# A minibinder for a MarR family regulator from Kineococcus

How does one small protein recognize a surface that is partly oily and partly polar? This site on a DNA-binding MarR family transcriptional regulator from Kineococcus sets aliphatic side chains beside hydroxyls, arginines and exposed backbone, all of which shed water when covered. The structures and effects described here come from computational prediction, not measurement, and real binding may differ.

Target: MTDTDGSPRATADAARALVGIAVRSLADALEHVTLTQYRVLVLVVTDGPTRSGSLADQVGVHPSSFTRLADRLVAGGWAVRTENAENRREVLLGATARGEELVAAVMRRREDEIATVLAHVTPRRRRSIELGMTAFARAVETLVASGDLPPNPEV

Starting binder: MTLDELLKKLYDEFQTDPSMIEVAKRVLTDEEFEKIKKSSEEEFIELYKSDKEISDKILAMVVFLIF

Predicted structure:
């Protein structure tokens, strides 16, 4: 393929579509939580109960702002504070079942919309997409590891 | 939700949510953020569509928050 081939354009178009799917999947969640609250829920669902200082750093907010954000999540029934059994002065933030379901619903909506899109291509083309996306993801991982691409953006 | 709907949500959070303001300021310069803060909602939407540097920064922030 030549360097003026439509391949990079086609890939960029597909990337735009995937971001669109990710954004659309959030519509119902954002009726209940803000984007930063949603980010905190993703972190605690993924990693389990986590210290407030670590979460503040990962989200990119001052500890006092994180305390207020966490208070809102707890008040809304999305998160819960627990004590570390080994260090009672250490407070962890974890998701409630309601918080876990909010994140899970977003993930399911993303997967469902992707499945709907894939149902509009033949099974052979679905396999080609799978192989191509796997190869693309692996290439990105290689370039990040070698320092030729930055990792995913951090705030 | 549409792009416009997302931008309206972001605009509201940039005006009212201290944690979002802090996240935004890590990505946007003080000048860029103050420009958004002083704008109307419709001016913000037009700014996003016309200023590639600002829109790229906001998109990167959104990607970080939603994944």
């Amino acid at each position: 393929m030549t360097d003026t081939d439509g391949s990079p354009r086609a890939t960029a178009d597909a990337a735009r579509a995937l971001v669109g799917i990710a954004v659309r999947s959030l519509a119902d969640a954002l009726e209940h939580v803000t984007l930063t609250q949603y980010r905190v829920l993703v972190l605690v669902v993924t990693d389990g109960p986590t210290r407030s200082g670590s979460l503040a750093d990962q989200v990119g907010v001052h500890p006092s702002s994180f305390t207020r954000l966490a208070d809102r999540l707890v008040a809304g029934g999305w998160a819960v504070r627990t004590e570390n059994a080994e260090n009672r002065r250490e407070v962890l933030l974890g998701a409630t079942a309601r918080g876990e379901e909010l994140v899970a619903a977003v993930m399911r909506r993303r997967e469902d919309e992707i499945a709907t899109v894939l149902a509009h291509v033949t099974p052979r083309r679905r396999r080609s997409i799978e192989l191509g996306m796997t190869a693309f993801a692996r290439a990105v991982e290689t370039l990040v590891a070698s320092g030729d691409l930055p990792p995913n953006p951090e705030v | 939700m549409t792009l416009d709907e997302l931008l309206k949500k972001l605009y509201d959070e940039f005006q009212t949510d201290p944690s979002m303001i802090e996240v935004a300021k890590r990505v946007l310069t003080d000048e860029e953020f103050e420009k958004i803060k002083k704008s109307s909602e419709e001016e913000f939407i037009e700014l996003y569509k016309s200023d590639k540097e600002i829109s790229d920064k906001i998109l990167a922030m959104v990607v970080f928050l939603i994944f």

The binder meets the site mainly through helices 1, 2 and 5. Each step makes two swaps in the running best, initially the starting design, and they carry forward only if the prediction improves.

## Step 1: M20Y + A60L

With M20Y + A60L, predicted binding is far weaker. Binder Met20, in helix 2, rests against target Leu35 and Thr36, while binder Ala60, in helix 5, has no steady contact. The variant cannot be placed reliably; a buried hydroxyl or crowding within the binder could be responsible.

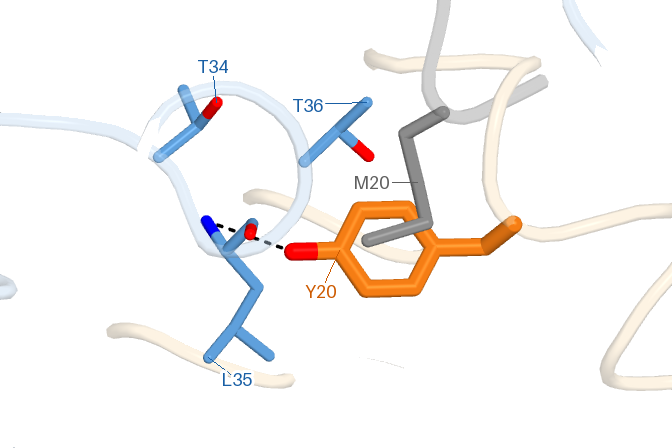
M20Y beside target Thr34, Leu35 and Thr36, with the old side chain gray, the new orange and the target blue. Here and below, any dashes link polar atoms that lie close in one sampled model; the description keeps to bonds found in a majority of the models.

## Step 2: E13Y + L59S

E13Y + L59S gives a much poorer predicted binder. In helix 1, binder Glu13 lies against target Thr34 and hydrogen-bonds to the Leu35 backbone; in helix 5, binder Leu59 grazes target Val19. No dependable complex emerges, perhaps because tyrosine cannot reproduce the carboxylate's bond.

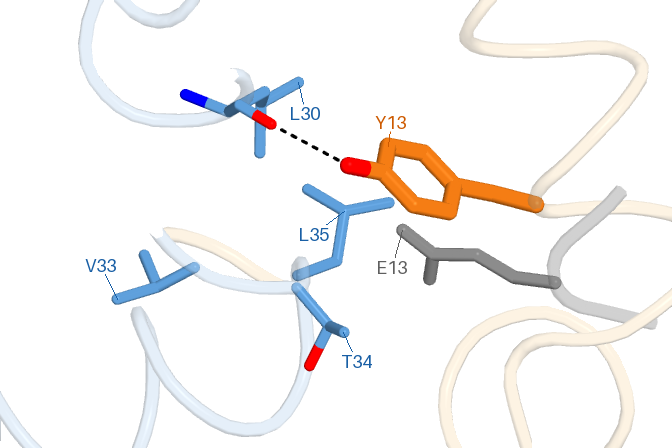
E13Y near target Leu30, Val33, Thr34 and Leu35.

## Step 3: E22L + F64S

E22L + F64S is predicted to be very harmful. Binder Glu22, in helix 2, hydrogen-bonds to target Ser65 and the His62 backbone, which a leucine side chain cannot do. Binder Phe64, in helix 5, covers target Arg39, Val59 and Val155, too broad an area for serine. Either loss might explain why the variant's placement is uncertain.

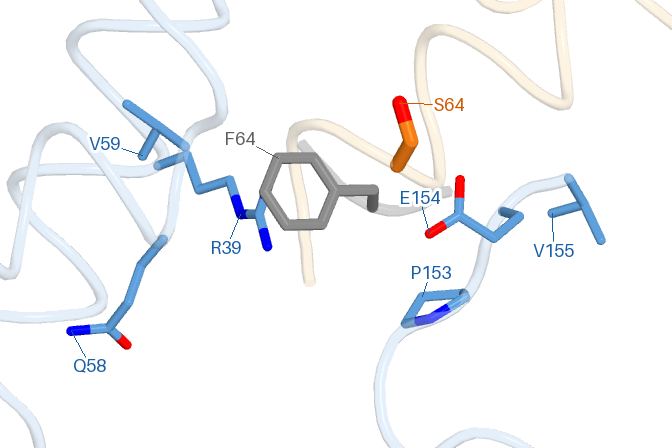
F64S among target Arg39, Val59, Pro153 and Val155.

## Step 4: E13S + E22K

The E13S + E22K variant is predicted to bind far more weakly, with no trustworthy pose. Both binder glutamates that bond to target backbone are gone. Serine is probably too short to substitute, and lysine offers a positive donor in place of a negative acceptor.

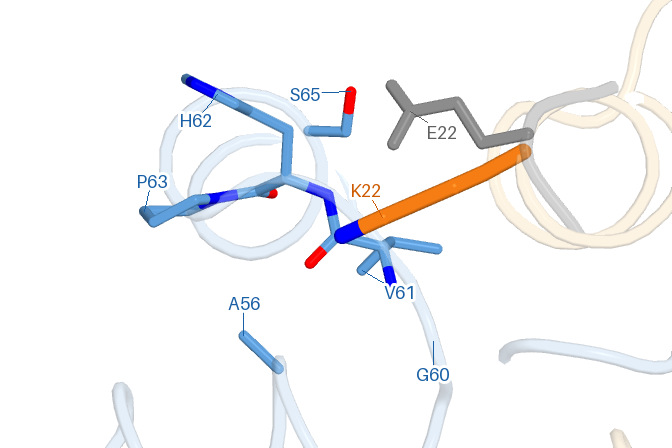
E22K, laid onto the earlier pose, near target Val61, His62 and Ser65.

## Step 5: L65V + I66V

L65V + I66V makes predicted binding much weaker. At the end of helix 5, binder residue 65 trades target Thr36 and Arg39 for Leu35. Binder Val66 still meets target Ala22 and Leu26 but loses the backbone hydrogen bond to Arg110. Packing also thins at binder Met1, Ser19 and Met20, suggesting that the shorter side chains alter how the whole binder sits.

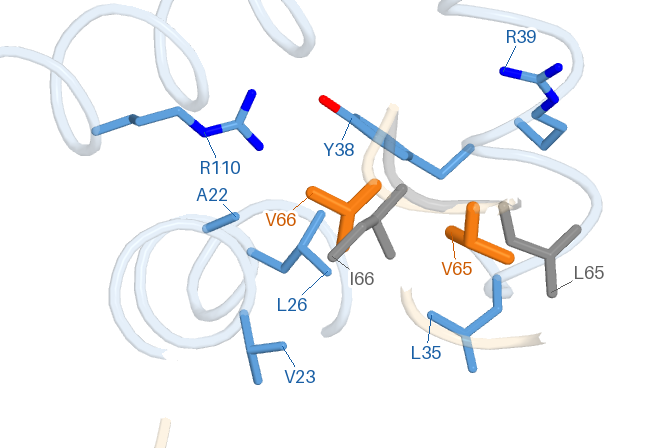
L65V + I66V with target Ala22, Leu26, Leu35, Arg39 and Arg110.

## Step 6: V23D + R26K

After V23D + R26K, the design is a far poorer predicted binder. In helix 2, binder Val23 skims a patch including target Val59 and Val61, while binder Arg26 meets target Gly60 and bonds to the Val155 backbone. The variant's pose is unresolved, but burying aspartate beside valines would plausibly be costly.

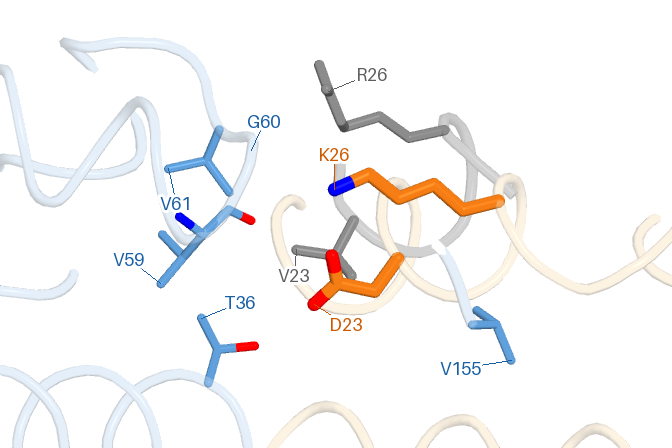
V23D + R26K facing target Val59, Gly60, Val61 and Val155.

## Step 7: V27I + L65Q

Predicted binding is again much weaker with V27I + L65Q. Binder residue 27, in helix 2, loses its faint touch on target Val155. Binder Gln65 retains target Arg39 but exchanges Thr36 for Leu35, and binder Ser19 loses its hydrogen bond to target Thr36. An amide may be a poor replacement for leucine's nonpolar tip here.

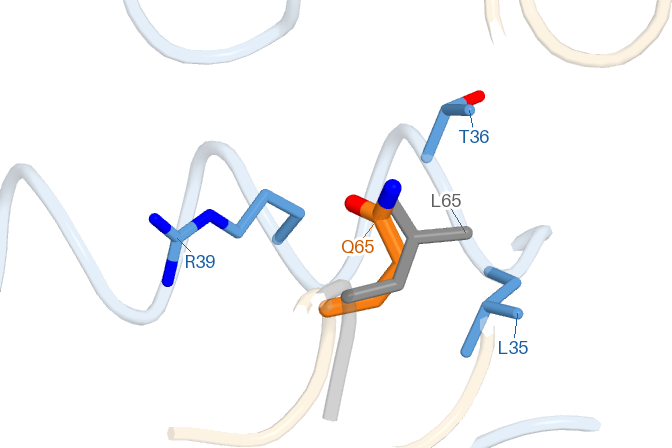
L65Q beside target Leu35, Thr36 and Arg39.

## Step 8: E13I + F64K

E13I + F64K is predicted to be severely harmful, leaving no credible docking arrangement. Isoleucine has no side-chain acceptor for the target's Leu35 backbone. Lysine replaces a broad ring with a positive charge, which target Arg39 may repel.

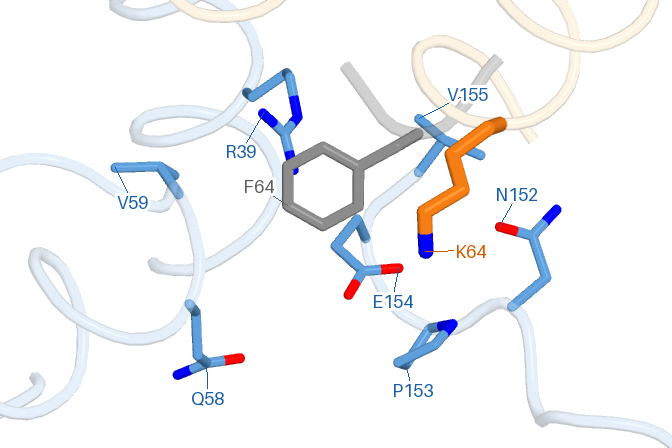
F64K near target Arg39, Gln58, Val59 and Val155.

## Step 9: M1R + L59Q

M1R + L59Q yields a design predicted to bind much more weakly. Binder Met1 spans target Val23, Ala27 and Leu30; arginine keeps only Ala27 and adds salt bridges to target Asp28 and Glu31. Binder residue 59 now brushes target Arg16 instead of Val19, and binder Ile66 loses its bond to target Arg110. The salt bridges apparently cannot offset these losses.

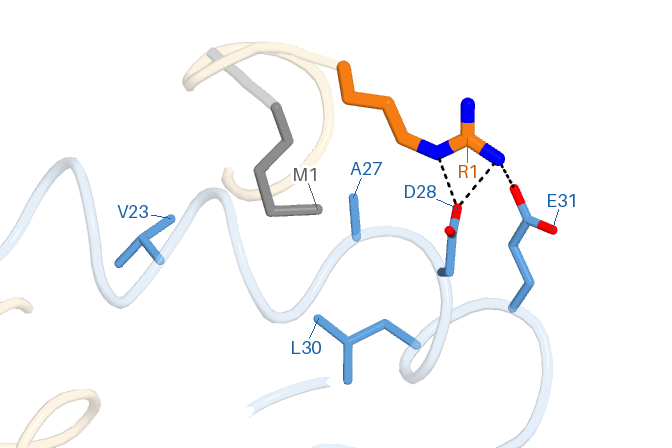
M1R with target Val23, Ala27, Asp28, Leu30 and Glu31.

## Step 10: M20F + R26N

M20F + R26N is predicted to be harmless but brings no clear gain, so the starting design remains the running best. Binder Phe20 keeps methionine's contacts with target Leu35 and Thr36, and binder residue 26 switches its hydrogen bond from the backbone of target Val155 to that of Gly60. A ring can seemingly fit, which points to the hydroxyl or A60L as the trouble in step 1.

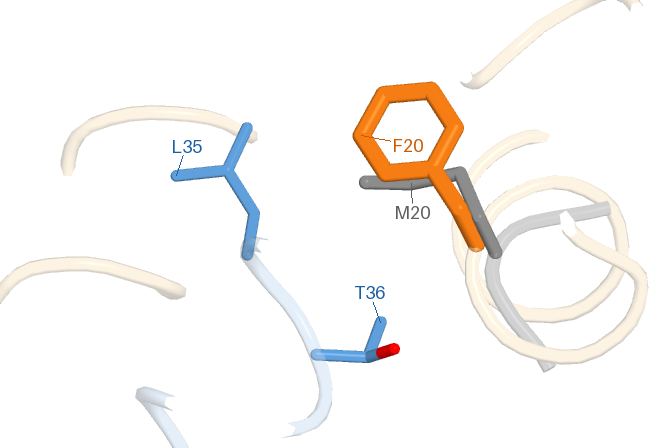
M20F against target Leu35 and Thr36.

## Step 11: K9R + S19A

With K9R + S19A, predicted binding is stronger, and this becomes the running best. In helix 1, binder Lys9 bonds to the backbone of target Leu30; arginine, with its forked set of donors, also reaches that of Val33. In helix 2, binder Ala19 stays against target Thr36, giving up serine's hydrogen bond to it and contact with target Leu69. Binder Asp17 now bonds to that threonine, possibly compensating. Either swap could supply the gain.

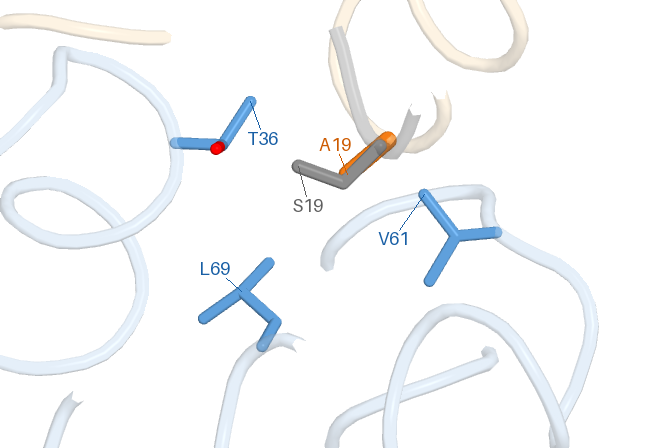
S19A near target Thr36, Val61 and Leu69.

## Step 12: L3W + L65V

L3W + L65V produces a poorer predicted binder. In helix 1, binder Leu3 hardly reaches target Val23, whereas tryptophan covers both Val19 and Val23. Binder Leu65, touching target Leu35 and Thr36 in the running best, keeps only Leu35 as valine. Together with step 5, this suggests that shortening it is costly, though neither step isolates the swap.

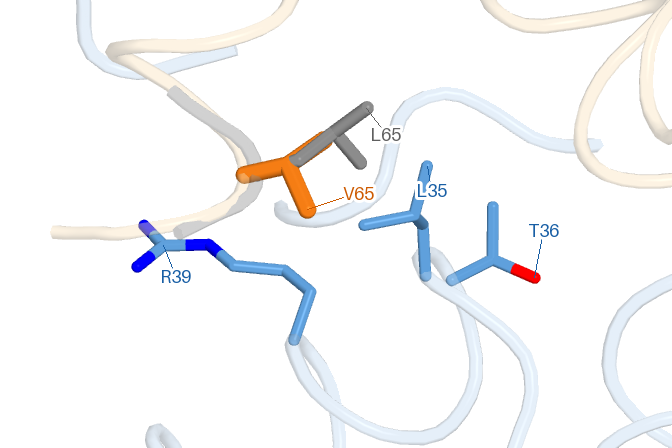
L65V beside target Leu35, Thr36 and Arg39.

## Step 13: R9W + L65D

Predicted binding is far weaker after R9W + L65D, and the binder's position becomes doubtful. Tryptophan is unlikely to bridge the target's Leu30 and Val33 backbone as arginine does. Aspartate puts a charge where leucine meets target Leu35 and Thr36, probably at a high cost in lost hydration.

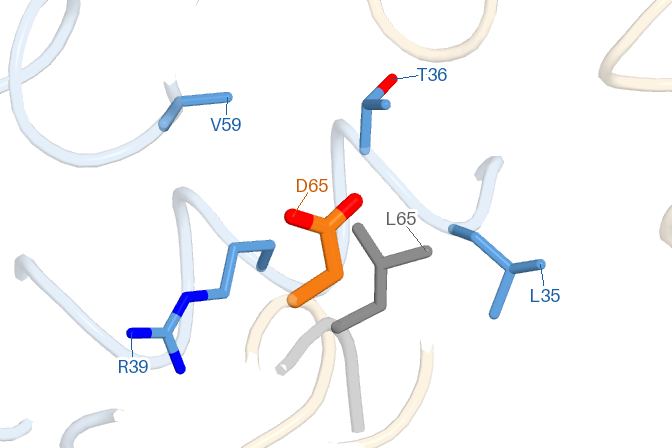
L65D, laid onto the earlier pose, among target Leu35, Thr36, Arg39 and Val59.

## Step 14: E22D + L59Y

The E22D + L59Y variant is predicted to bind more tightly and takes over as the running best. Binder Asp22 preserves glutamate's contact with target Val61 and its bonds to Ser65 and the His62 backbone, while adding packing against His62. Binder Tyr59 settles onto target Val19, which leucine only grazes, and binder Val63 joins it. The shorter acid, the larger ring or both may improve the fit.

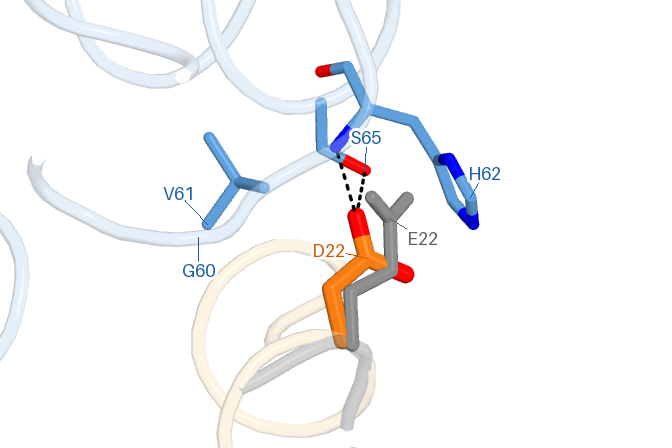
E22D with target Gly60, Val61, His62 and Ser65.

## Step 15: E13N + Y59Q

E13N + Y59Q is predicted to be harmful. Binder Asn13 scarcely reaches target Thr34 and lacks glutamate's bond to the Leu35 backbone. Binder Gln59 leaves target Val19 and finds no steady partner. A polar anchor and a nonpolar contact disappear together, and both may matter.

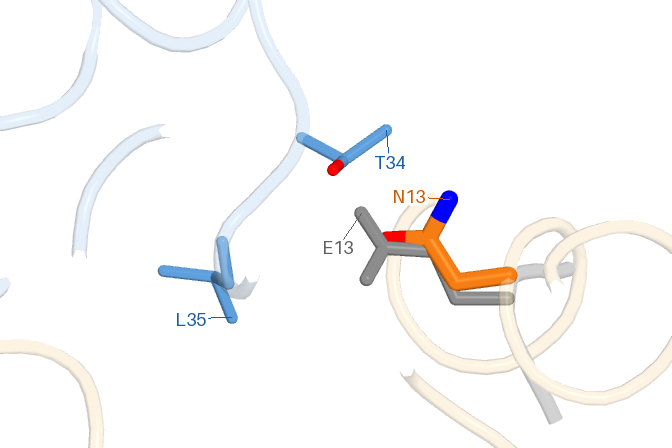
E13N next to target Thr34 and Leu35.

## Step 16: P18Y + I66T

With P18Y + I66T, the design is predicted to bind more weakly. In helix 2, binder Tyr18 leans on target Arg68, which proline only brushes. Binder Thr66 retains target Ala22 and Leu26 but loses Val23 and the backbone bond to Arg110. That bond also vanishes with valine in step 5, hinting that isoleucine's bulk helps position the backbone.

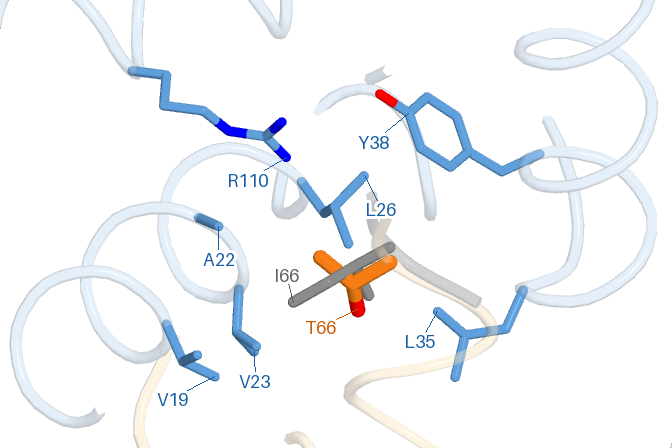
I66T among target Ala22, Val23, Leu26 and Arg110.

## Step 17: D30P + K35I

D30P + K35I leaves predicted binding about the same, and the swaps are not kept. Both lie in binder helix 3, without steady target contact before or after, which probably explains the tolerance for such different chemistry.

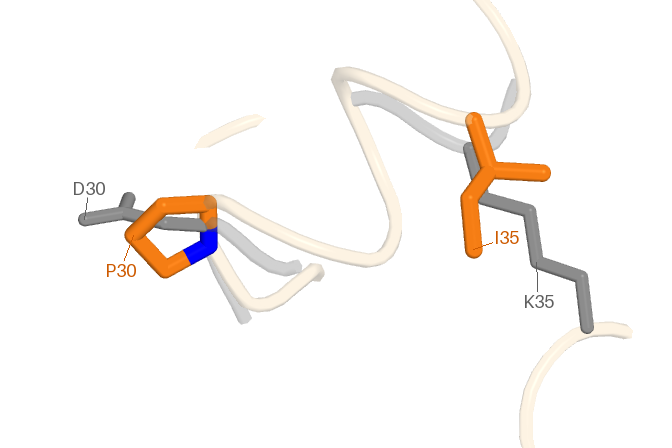
D30P + K35I, with no target residue close enough to draw.

## Step 18: P18A + F67L

P18A + F67L is predicted to be harmless, and the running best stands. Binder Ala18 skims target Ser65 and Arg68, just as proline does. The binder's terminal Phe67 rests on target Ala22, whereas leucine only grazes Ala22, Arg39 and Arg110, so the ring appears dispensable.

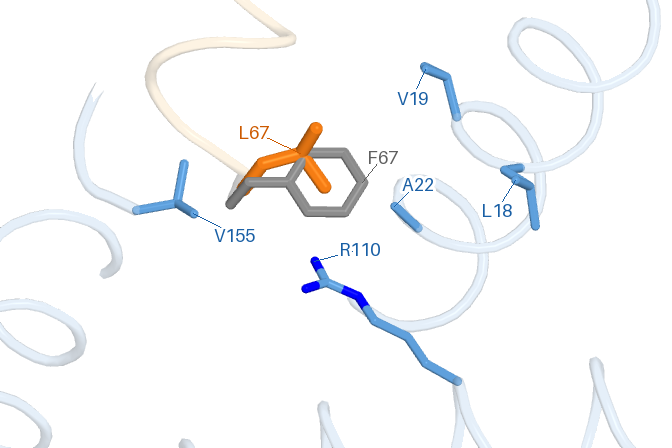
F67L near target Leu18, Val19, Ala22 and Arg110.

## Step 19: D17I + V23Y

D17I + V23Y makes a much poorer predicted binder with no reliable pose. Isoleucine cannot replace the hydrogen bond from the binder's loop residue Asp17 to target Thr36. Binder Val23 sits against target Val59 in the running best, and tyrosine may be too large for that space.

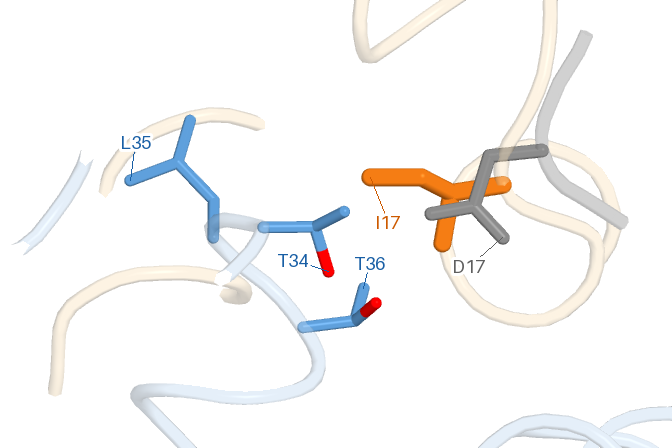
D17I, laid onto the earlier pose, beside target Thr34, Leu35 and Thr36.

## What this target asks of a binder

The best design overall comes from step 14. It carries K9R + S19A + E22D + L59Y and is predicted to bind more tightly than the start, through a confidently modelled interface.

Final binder: MTLDELLKRLYDEFQTDPAMIDVAKRVLTDEEFEKIKKSSEEEFIELYKSDKEISDKIYAMVVFLIF

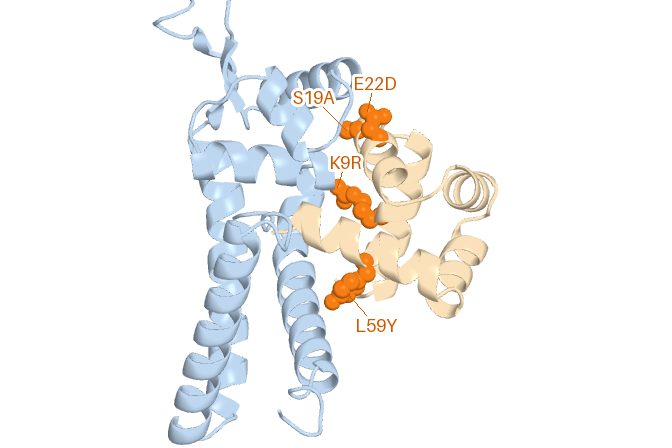
The final complex, with the target pale blue, the binder pale orange and side chains changed from the start as orange spheres.

The predictions favor polar side chains that reach the target's backbone: binder Arg9 for target Leu30 and Val33, binder Glu13 for target Leu35, and an acid at binder position 22 for target His62 and nearby Ser65. Around target Thr36, they favor binder Asp17 as a hydrogen-bond partner, with a small Ala19 and methionine or phenylalanine at position 20.

They also favor well-sized hydrophobic groups: binder Met1 and Ile66 along the target's Ala22 to Leu30 stretch, binder Tyr59 on target Val19, binder Val23 and Phe64 on target Val59, and binder Leu65 by target Thr36 and Arg39. Binder positions 18, 26, 30, 35 and 67 each tolerate at least one replacement.

Because swaps come in pairs, these individual preferences are inferences. The predictions argue against removing the binder's acids at 13 and 22, putting charge or bulk at 23, and making 64 to 66 smaller or more polar.